The binder covered a patch of a bacterial GIY-YIG domain-containing protein where a helix lay beside a stretch of strand and its adjoining loops. The surface mixed exposed hydrophobic side chains with charged ones, and the binder was an antibody Fv made of heavy (HC) and light (LC) variable domains. All structures and outcomes here were computed, with each mutation's effect inferred from a predicted interface rather than measured.

Target sequence: MAYSVYILKSKIDGNLYIGQTENISRRLEAHFEGHVKSTKNRRPLTLVHIEHFDSRSEAMRREKEIKRISSKDFKRRLRKRSFG

Starting binder: VH: DVQLQESGPSLVKPSQTLSLTCSVTGDLISSDLWSWIRKFPGNRLEYMGFVSDASFPEYNPSLKSRISITRDTSKNQYYLDLNSVTTEDTATYYCANFFLRYWGQGTLVTVSA VL: DIVLTQSPATLSVTPGNSVSLSCRASQSVGSNLHWYQQKSHESPRLLIKYATTLMSGIPSRFSGSGSGTDFTLSINSVETEDFGMYFCQQNIDLDMTFGGGTKLEIK

Predicted starting complex, target first:
């Protein structure tokens, strides 16, 4: 059984949710059925990205890396000059 | 109620592309992920793949070089294209949601010269 | 890559008797094993998800058990509407495969 890092996008707020799990099928179904408190009110959700790992430590390291990259990209966009 | 309906040709010649449409009613296609499954003569079922709103398809590796699953949110439809078909692609084709709870009625596609 | 082997291929039963259908996975799927019924001229219907969870609207005479590699669908007191094909399906790691099916027929 693999560990997975996944990214969901909310159709309501347009923001990402980045998570890690050892059972991707059960976890995604929980999100889509409204059983995950942090995303329940952000549905509909869509799957944007998934990566599989052999160990939990690799998955946790990758999850943190993705969250850090997303934060830097967000901050970079805020620093850019507006065109409108 | 969510309803799915397959449409497309019932007969396709070898080497052609099999193209099917799934029309979804009772829900927006953007609110789920959508799959294609086929059943061969002899009752063997094969999961073919899925597509998400972000155009993030994932395909059965045995089909990866020949398959494309796409969607059109303005029509509330999604599609199957299977290239270079042979008689071994003769099957009943089903559309379904990601977790295979809602299924279409199925459409038989025969590949024959 | 994960092969699901269903046995027996055909199971003949007199209505009122109980049966068990087997699904064996070539490697562990944890609890990610689901059961479908397909009657003639119908689409598959989900009976049980995650090995043991009976879907709403499915009669309580159906039950599922097992984890890992060995799974069982049980039907207590088979009724005439139960005849048809039964498929197991696994979705561990979103790698979705089906078993070859068991045909349940009248004896």
């Amino acid at each position: 059984m693999a560990y997975s890092v996944y990214i969901l996008k909310s159709k309501i707020d347009g923001n990402l949710y980045i998570g890690q799990t050892e059972n991707i099928s059960r976890r995604l179904e929980a999100h889509f059925e409204g059983h995950v408190k942090s995303t329940k009110n952000r549905r509909p959700l869509t799957l944007v990205h998934i990566e599989h790992f052999d160990s939990r430590s690799e998955a946790m390291r990758r999850e943190k890396e993705i969250k850090r990259i997303s934060s830097k990209d967000f901050k970079r966009r805020l620093r850019k000059r507006s065109f409108g | 109620d969510v309803q799915l309906q397959e449409s497309g040709p019932s007969l396709v010649k070898p080497s052609q592309t099999l193209s099917l449409t799934c029309s979804v009613t009772g829900d927006l296609i953007s609110s789920d992920l959508w799959s294609w499954i086929r059943k061969f003569p002899g009752n063997r079922l094969e999961y073919m793949g899925f597509v998400s709103d972000a155009s993030f398809p994932e395909y059965n590796p045995s089909l990866k070089s020949r398959i494309s699953i796409t969607r059109d949110t303005s029509k509330n439809q999604y599609y199957l294209d299977l290239n270079s078909v042979t008689t071994e692609d003769t099957a009943t084709y089903y559309c379904a949601n990601f977790f295979l709870r809602y299924w279409g009625q199925g459409t038989l596609v025969t590949v024959s010269a | 890559d994960i092969v699901l082997t269903q046995s027996p291929a055909t199971l003949s039963v007199t209505p009122g008797n109980s049966v068990s259908l087997s699904c064996r996975a070539s490697q562990s799927v944890g609890s990610n094993l689901h059961w479908y019924q397909q009657k003639s001229h119908e689409s598959p219907r989900l009976l049980i998800k995650y090995a043991t969870t009976l879907m709403s609207g499915i009669p309580s005479r159906f039950s599922g058990s097992g984890s890992g590699t060995d799974f069982t669908l049980s039907i207590n007191s088979v009724e005439t509407e139960d005849f048809g094909m039964y498929f197991c399906q696994q979705n561990i790691d979103l790698d979705m495969t089906f078993g070859g099916g068991t045909k349940l027929e009248i004896k």

Numbering runs sequentially along each chain, and residues without an HC or LC label belong to the target. At the start, HC Leu33 and HC Phe99 rested on Phe32 of the helix, while HC Phe56 lay along the strand from Leu47 to Ile50. LC Tyr50 bonded to the helix, and LC Lys49 paired with Glu29 and Glu33. Each variant was compared with its parent, the best design up to that point.

Carrying HC F56I + LC L94W, the binder was predicted to attach far less firmly. HC Phe56 had covered the strand, and LC Leu94 had fitted against Ile24, Ser25 and Leu28. The variant could not be placed reliably, so its contacts were unknown. Losing a flat ring and crowding the helix were both plausible causes.

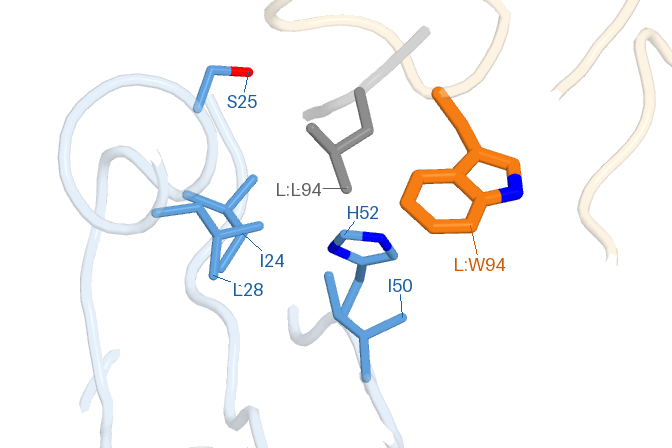
LC L94W overlaid on the parent's pose near Ile24, Ser25 and Leu28, with the old side chain gray, the new one orange and target residues blue. Throughout, dashed lines are the polar contacts of just the one model drawn; the text goes by what most predictions agree on, which may be fewer bonds.

The variant LC G30Y + LC Y50L + LC L94F was likewise modelled as far looser than the parent, again without a dependable pose. LC Gly30 had only grazed Met1, but LC Tyr50 had hydrogen-bonded to Glu29 and the backbone of Ser25 and Arg26, which a leucine side chain cannot do. An aromatic ring at LC 94 was common to both variants, though never tested alone.

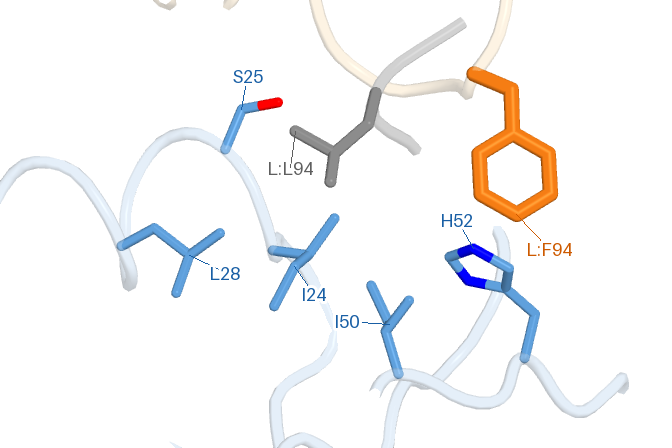
LC L94F overlaid on the parent's pose near Ile24, Ser25 and Leu28.

As a result of HC S31N + LC S31E, predicted affinity increased, and this variant became the parent. HC Asn31 kept the serine's packing on Pro44 and added a hydrogen bond to Lys11, as did neighbouring HC Ser30. At LC 31, a hydrogen bond to Arg26 became a salt bridge. Both longer side chains seemed suited to their basic partners, although their shares could not be separated.

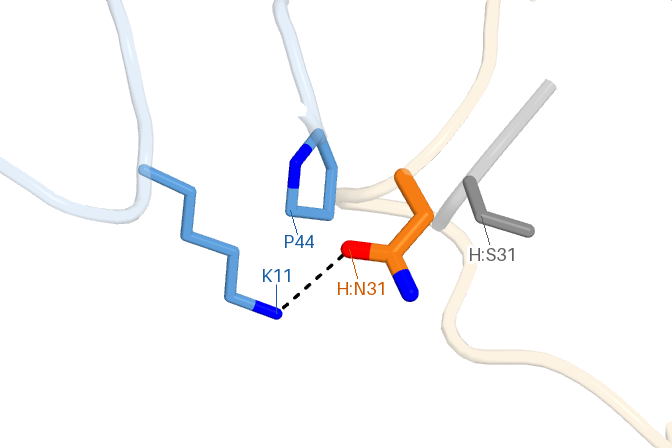
HC S31N beside Lys11 and Pro44.

For HC L33I + LC G30R + LC I92L, the computed verdict was beneficial, and all three were carried forward. HC Ile33 packed on Phe32 and Leu47 as leucine had, and LC Leu92 merely brushed Asn23 and Ile24. The clearest change was at LC 30, where glycine had made no lasting contact and arginine formed a salt bridge with Glu22. That pairing was a likely, though unisolated, contributor.

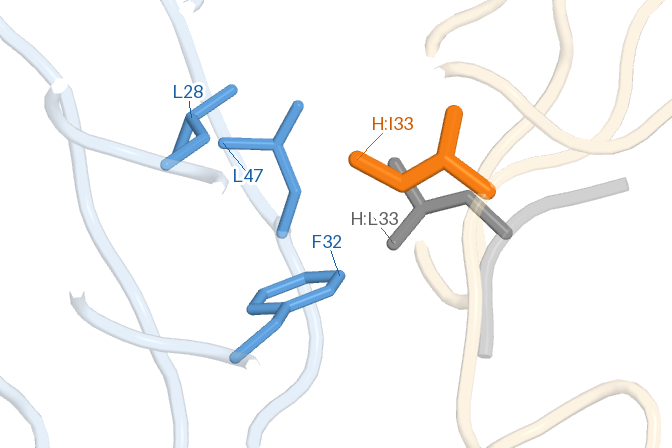
HC L33I among Leu28, Phe32 and Leu47.

HC S52D brought a large predicted loss of affinity and was set aside. Like serine, the aspartate packed on Leu47 and hydrogen-bonded to its backbone, and it also touched Thr46. Elsewhere, HC Asn31 lost its bond to Lys11. The local contacts did little to explain the drop, but partly burying a charge beside a leucine may have been costly.

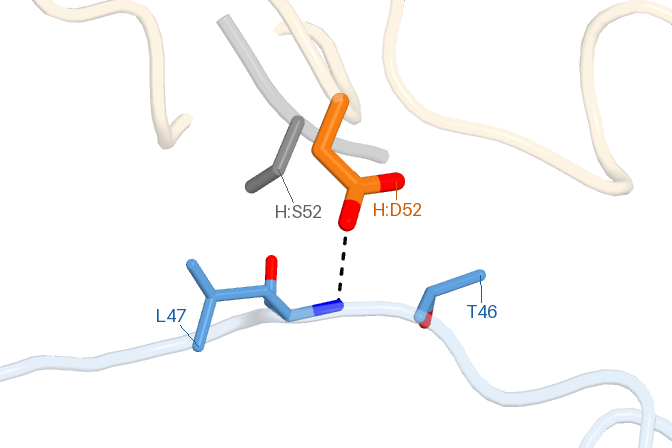
HC S52D beside Thr46 and Leu47.

With HC F99Y + LC Y50H, the binder was expected to attach less firmly, so the parent stood. LC His50 preserved the tyrosine's packing on Arg26 and its bond to Glu29. HC Tyr99 gained hydrogen bonds to the backbone of Ser25 and Glu29 but gave up the phenylalanine's packing on Leu28 and Phe32, and the grip on Lys11 loosened. The new polar contacts apparently did not repay these losses.

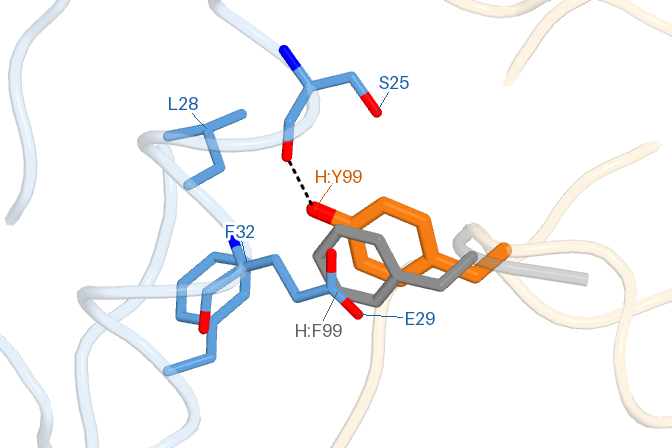
HC F99Y among Ser25, Leu28, Glu29 and Phe32.

HC F56Y + LC N91D was modelled as on par with the parent and was not adopted. HC Tyr56 kept a ring on Val48 and His49, reached Leu47 and bonded to the backbone of Ile50. LC Asp91 retained its backbone bond to Ser25 and traded packing there for a further hydrogen bond. Lys11 exchanged HC Asn31 for HC Asp53 as a partner. Either both mutations were tolerated or their effects cancelled.

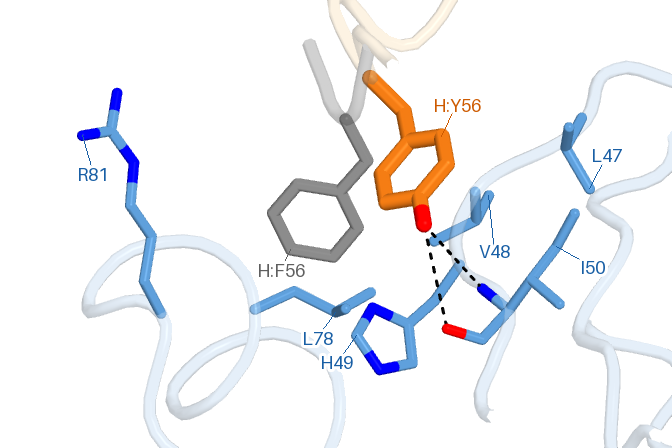
HC F56Y along Leu47, Val48, His49 and Ile50.

Under HC S52D + HC A54Q, predicted affinity decreased, and the parent was kept. HC Gln54 packed on Val48 as alanine had. This time HC Asp52 lost the serine's backbone bond and hardly reached Leu47, which also slipped away from HC Ile33. Aspartate had now fared poorly with and without that bond, suggesting that its charge or size was the difficulty.

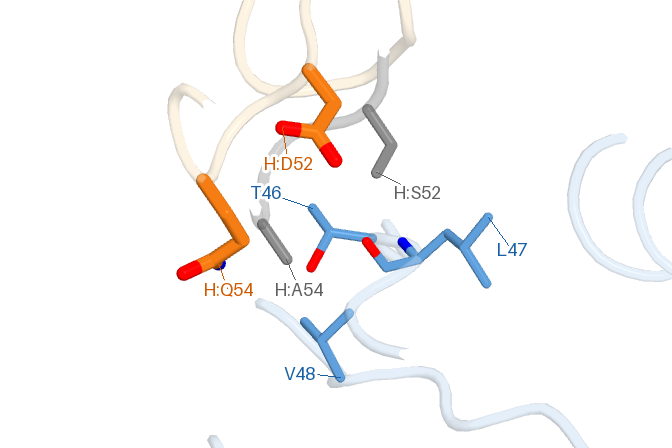
HC A54Q and HC S52D beside Thr46, Leu47 and Val48.

HC F56H + HC F99K was judged strongly detrimental in the prediction and was discarded. HC His56 left Val48 and His49 and only skimmed Ile50. HC Lys99 formed a salt bridge with Glu33 but, like tyrosine before it, abandoned Leu28 and Phe32. An exposed ion pair was probably poor compensation for uncovering hydrophobic surface on both helix and strand.

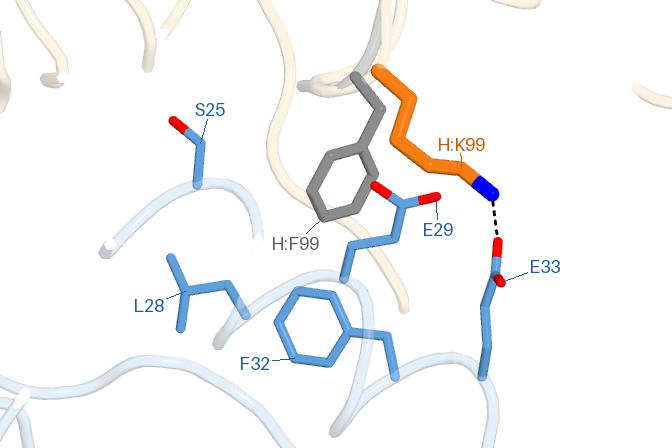
HC F99K near Leu28, Glu29, Phe32 and Glu33.

LC R30L + LC N91D also pointed to a large loss of predicted affinity and went no further. LC Leu30 packed on Met1 instead of pairing with Glu22, and LC Asp91 bonded to Ser25 without the former packing or backbone bond. The pose shifted, and HC Asn31 let go of Lys11. Because LC N91D had appeared in a neutral variant, suspicion fell mainly on the missing arginine.

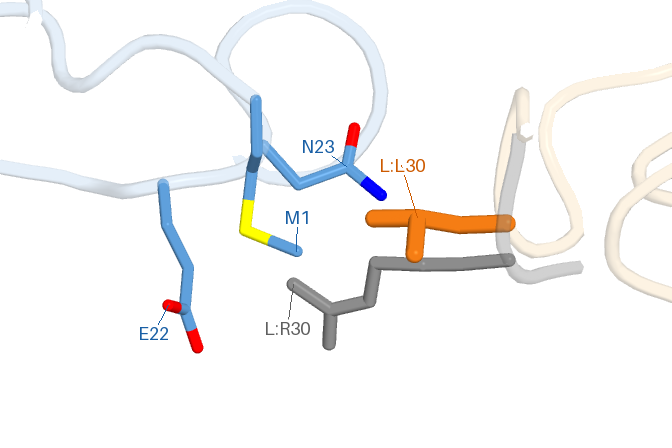
LC R30L near Met1, Glu22 and Asn23.

Carrying LC N91G alone, the binder was predicted to hold less firmly, and the asparagine stayed. It had packed on Ser25 and bonded to it through the backbone, whereas glycine scarcely touched that residue. The side chain presumably filled space and steadied the loop, a role that the similarly sized aspartate could partly play.

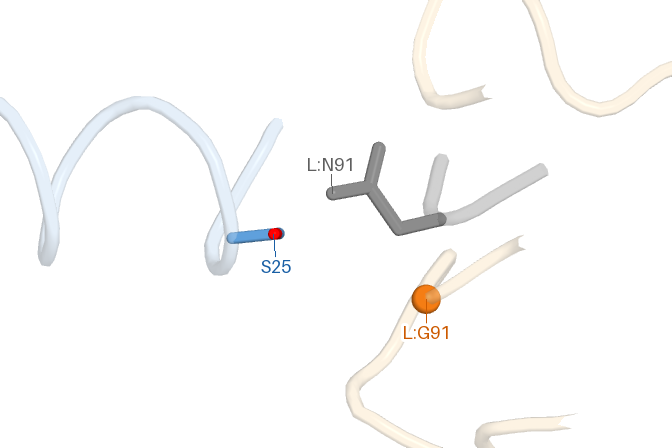
LC N91G beside Ser25.

HC N31D + HC F50L + HC D53I was modelled as looser than the parent and was dropped. HC Asp31 stayed on Pro44 and turned the hydrogen bond with Lys11 into a salt bridge. However, HC Leu50 lost a faint touch on Leu47, HC Ile53 met Thr46 less closely than aspartate had, and HC Phe56 came off His49. Thinner packing along the strand may have outweighed the added charge pair.

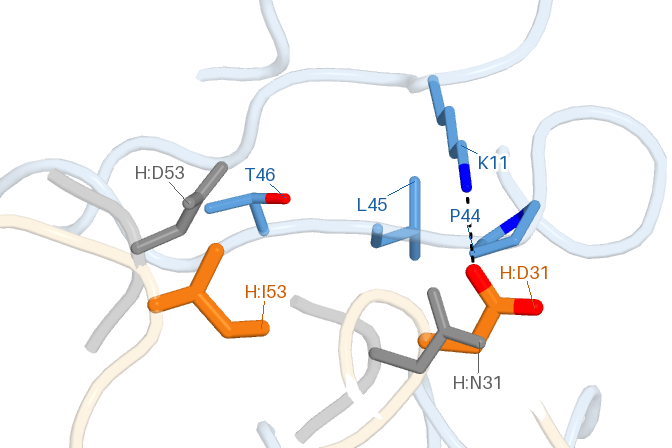
HC N31D and HC D53I near Lys11, Pro44, Leu45 and Thr46.

As a result of LC D93Q, predicted affinity rose, giving a new parent. The aspartate had lain only lightly against Ile24 and Ser25, and the glutamine made no persistent contact at all. The contacts therefore did not explain the gain, though removing an unpaired charge from the rim might have helped.

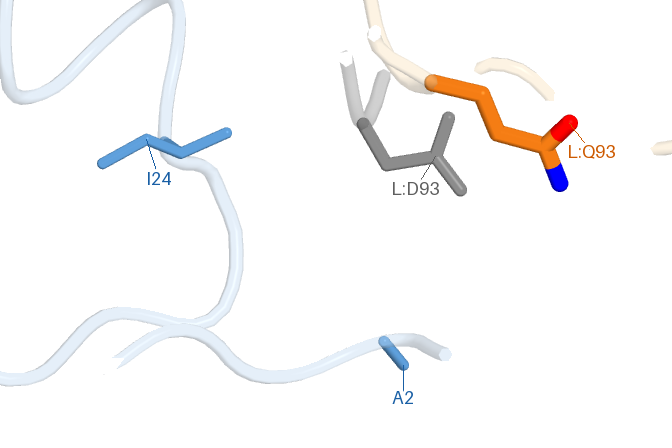
LC D93Q near Ala2 and Ile24.

The computed verdict on HC D53G + HC S55G was beneficial, and both were retained. HC Asp53 had packed on Val48 and shared a backbone hydrogen bond with Leu47, while its replacement just grazed Thr46. HC 55 lost a marginal contact with Arg81. In exchange, HC Ala54 settled on Val48 and HC Glu58 on His52. Glycine permits backbone angles that other residues resist, so the loop may have seated more comfortably.

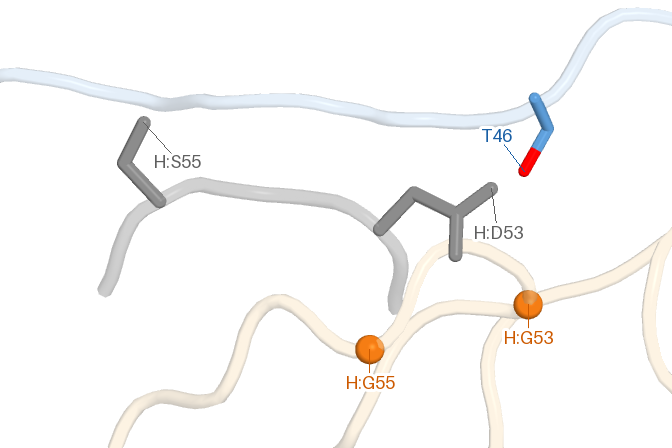
HC D53G and HC S55G near Thr46, with the old binder overlaid on the new pose.

HC E58Q + LC L92Q signalled a predicted loss of affinity and was not kept. HC Gln58 still hydrogen-bonded to His52 but no longer packed on it, and LC 92 remained peripheral, near Glu22. HC Phe98 also lost its contact with Ser25. A carboxylate may suit the histidine better than an amide, but neither mutation was tested alone.

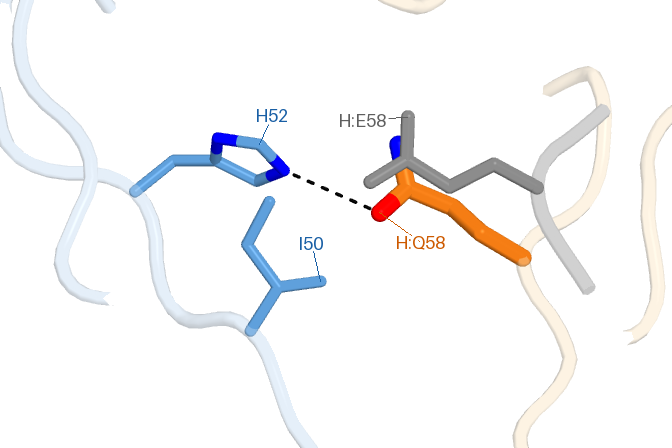
HC E58Q beside Ile50 and His52.

The best design thus carried HC S31N + L33I + D53G + S55G and LC G30R + S31E + I92L + D93Q. It was predicted to bind far better than the start, with a confidently modelled interface.

Final binder: VH: DVQLQESGPSLVKPSQTLSLTCSVTGDLISNDIWSWIRKFPGNRLEYMGFVSGAGFPEYNPSLKSRISITRDTSKNQYYLDLNSVTTEDTATYYCANFFLRYWGQGTLVTVSA VL: DIVLTQSPATLSVTPGNSVSLSCRASQSVRENLHWYQQKSHESPRLLIKYATTLMSGIPSRFSGSGSGTDFTLSINSVETEDFGMYFCQQNLQLDMTFGGGTKLEIK

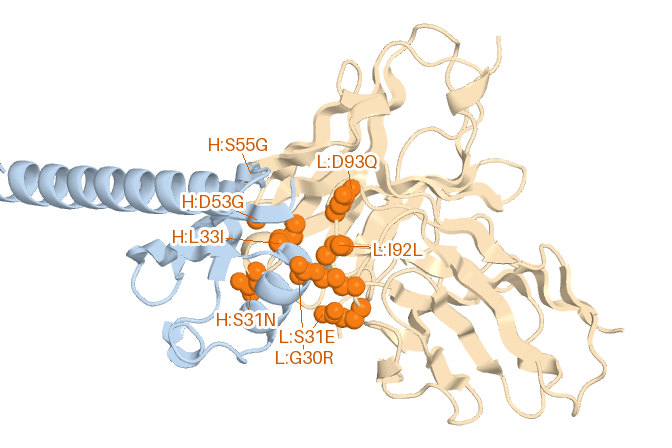
The final complex, with the target pale blue, the binder pale orange and side chains that differ from the start as orange spheres.

Taken together, the predictions favored a hydrophobic centre: phenylalanine at HC 99 against Leu28 and Phe32, an aliphatic residue at HC 33 across Phe32 and Leu47, and phenylalanine or perhaps tyrosine at HC 56 along the strand. They favored a small, neutral serine at HC 52 for the Leu47 backbone, with glycines nearby at HC 53 and 55. Along the helix, the preferred design kept LC Tyr50, LC Asn91 and LC Leu94. Around this centre it matched the target's polar groups, placing LC Arg30 at Glu22, LC Glu31 at Arg26, LC Lys49 at Glu29 and Glu33, HC Asn31 at Lys11 and HC Glu58 at His52.

The predictions argued against aspartate at HC 52 and glycine at LC 91, and preferred glutamine to aspartate at LC 93. Less certainly, since these came only in combination, they disfavored aromatic bulk at LC 94, polar replacements at HC 99, isoleucine or histidine at HC 56 and leucine at LC 30. New polar contacts tended to accompany gains when the hydrophobic centre stayed intact, and did not rescue variants that gave it up.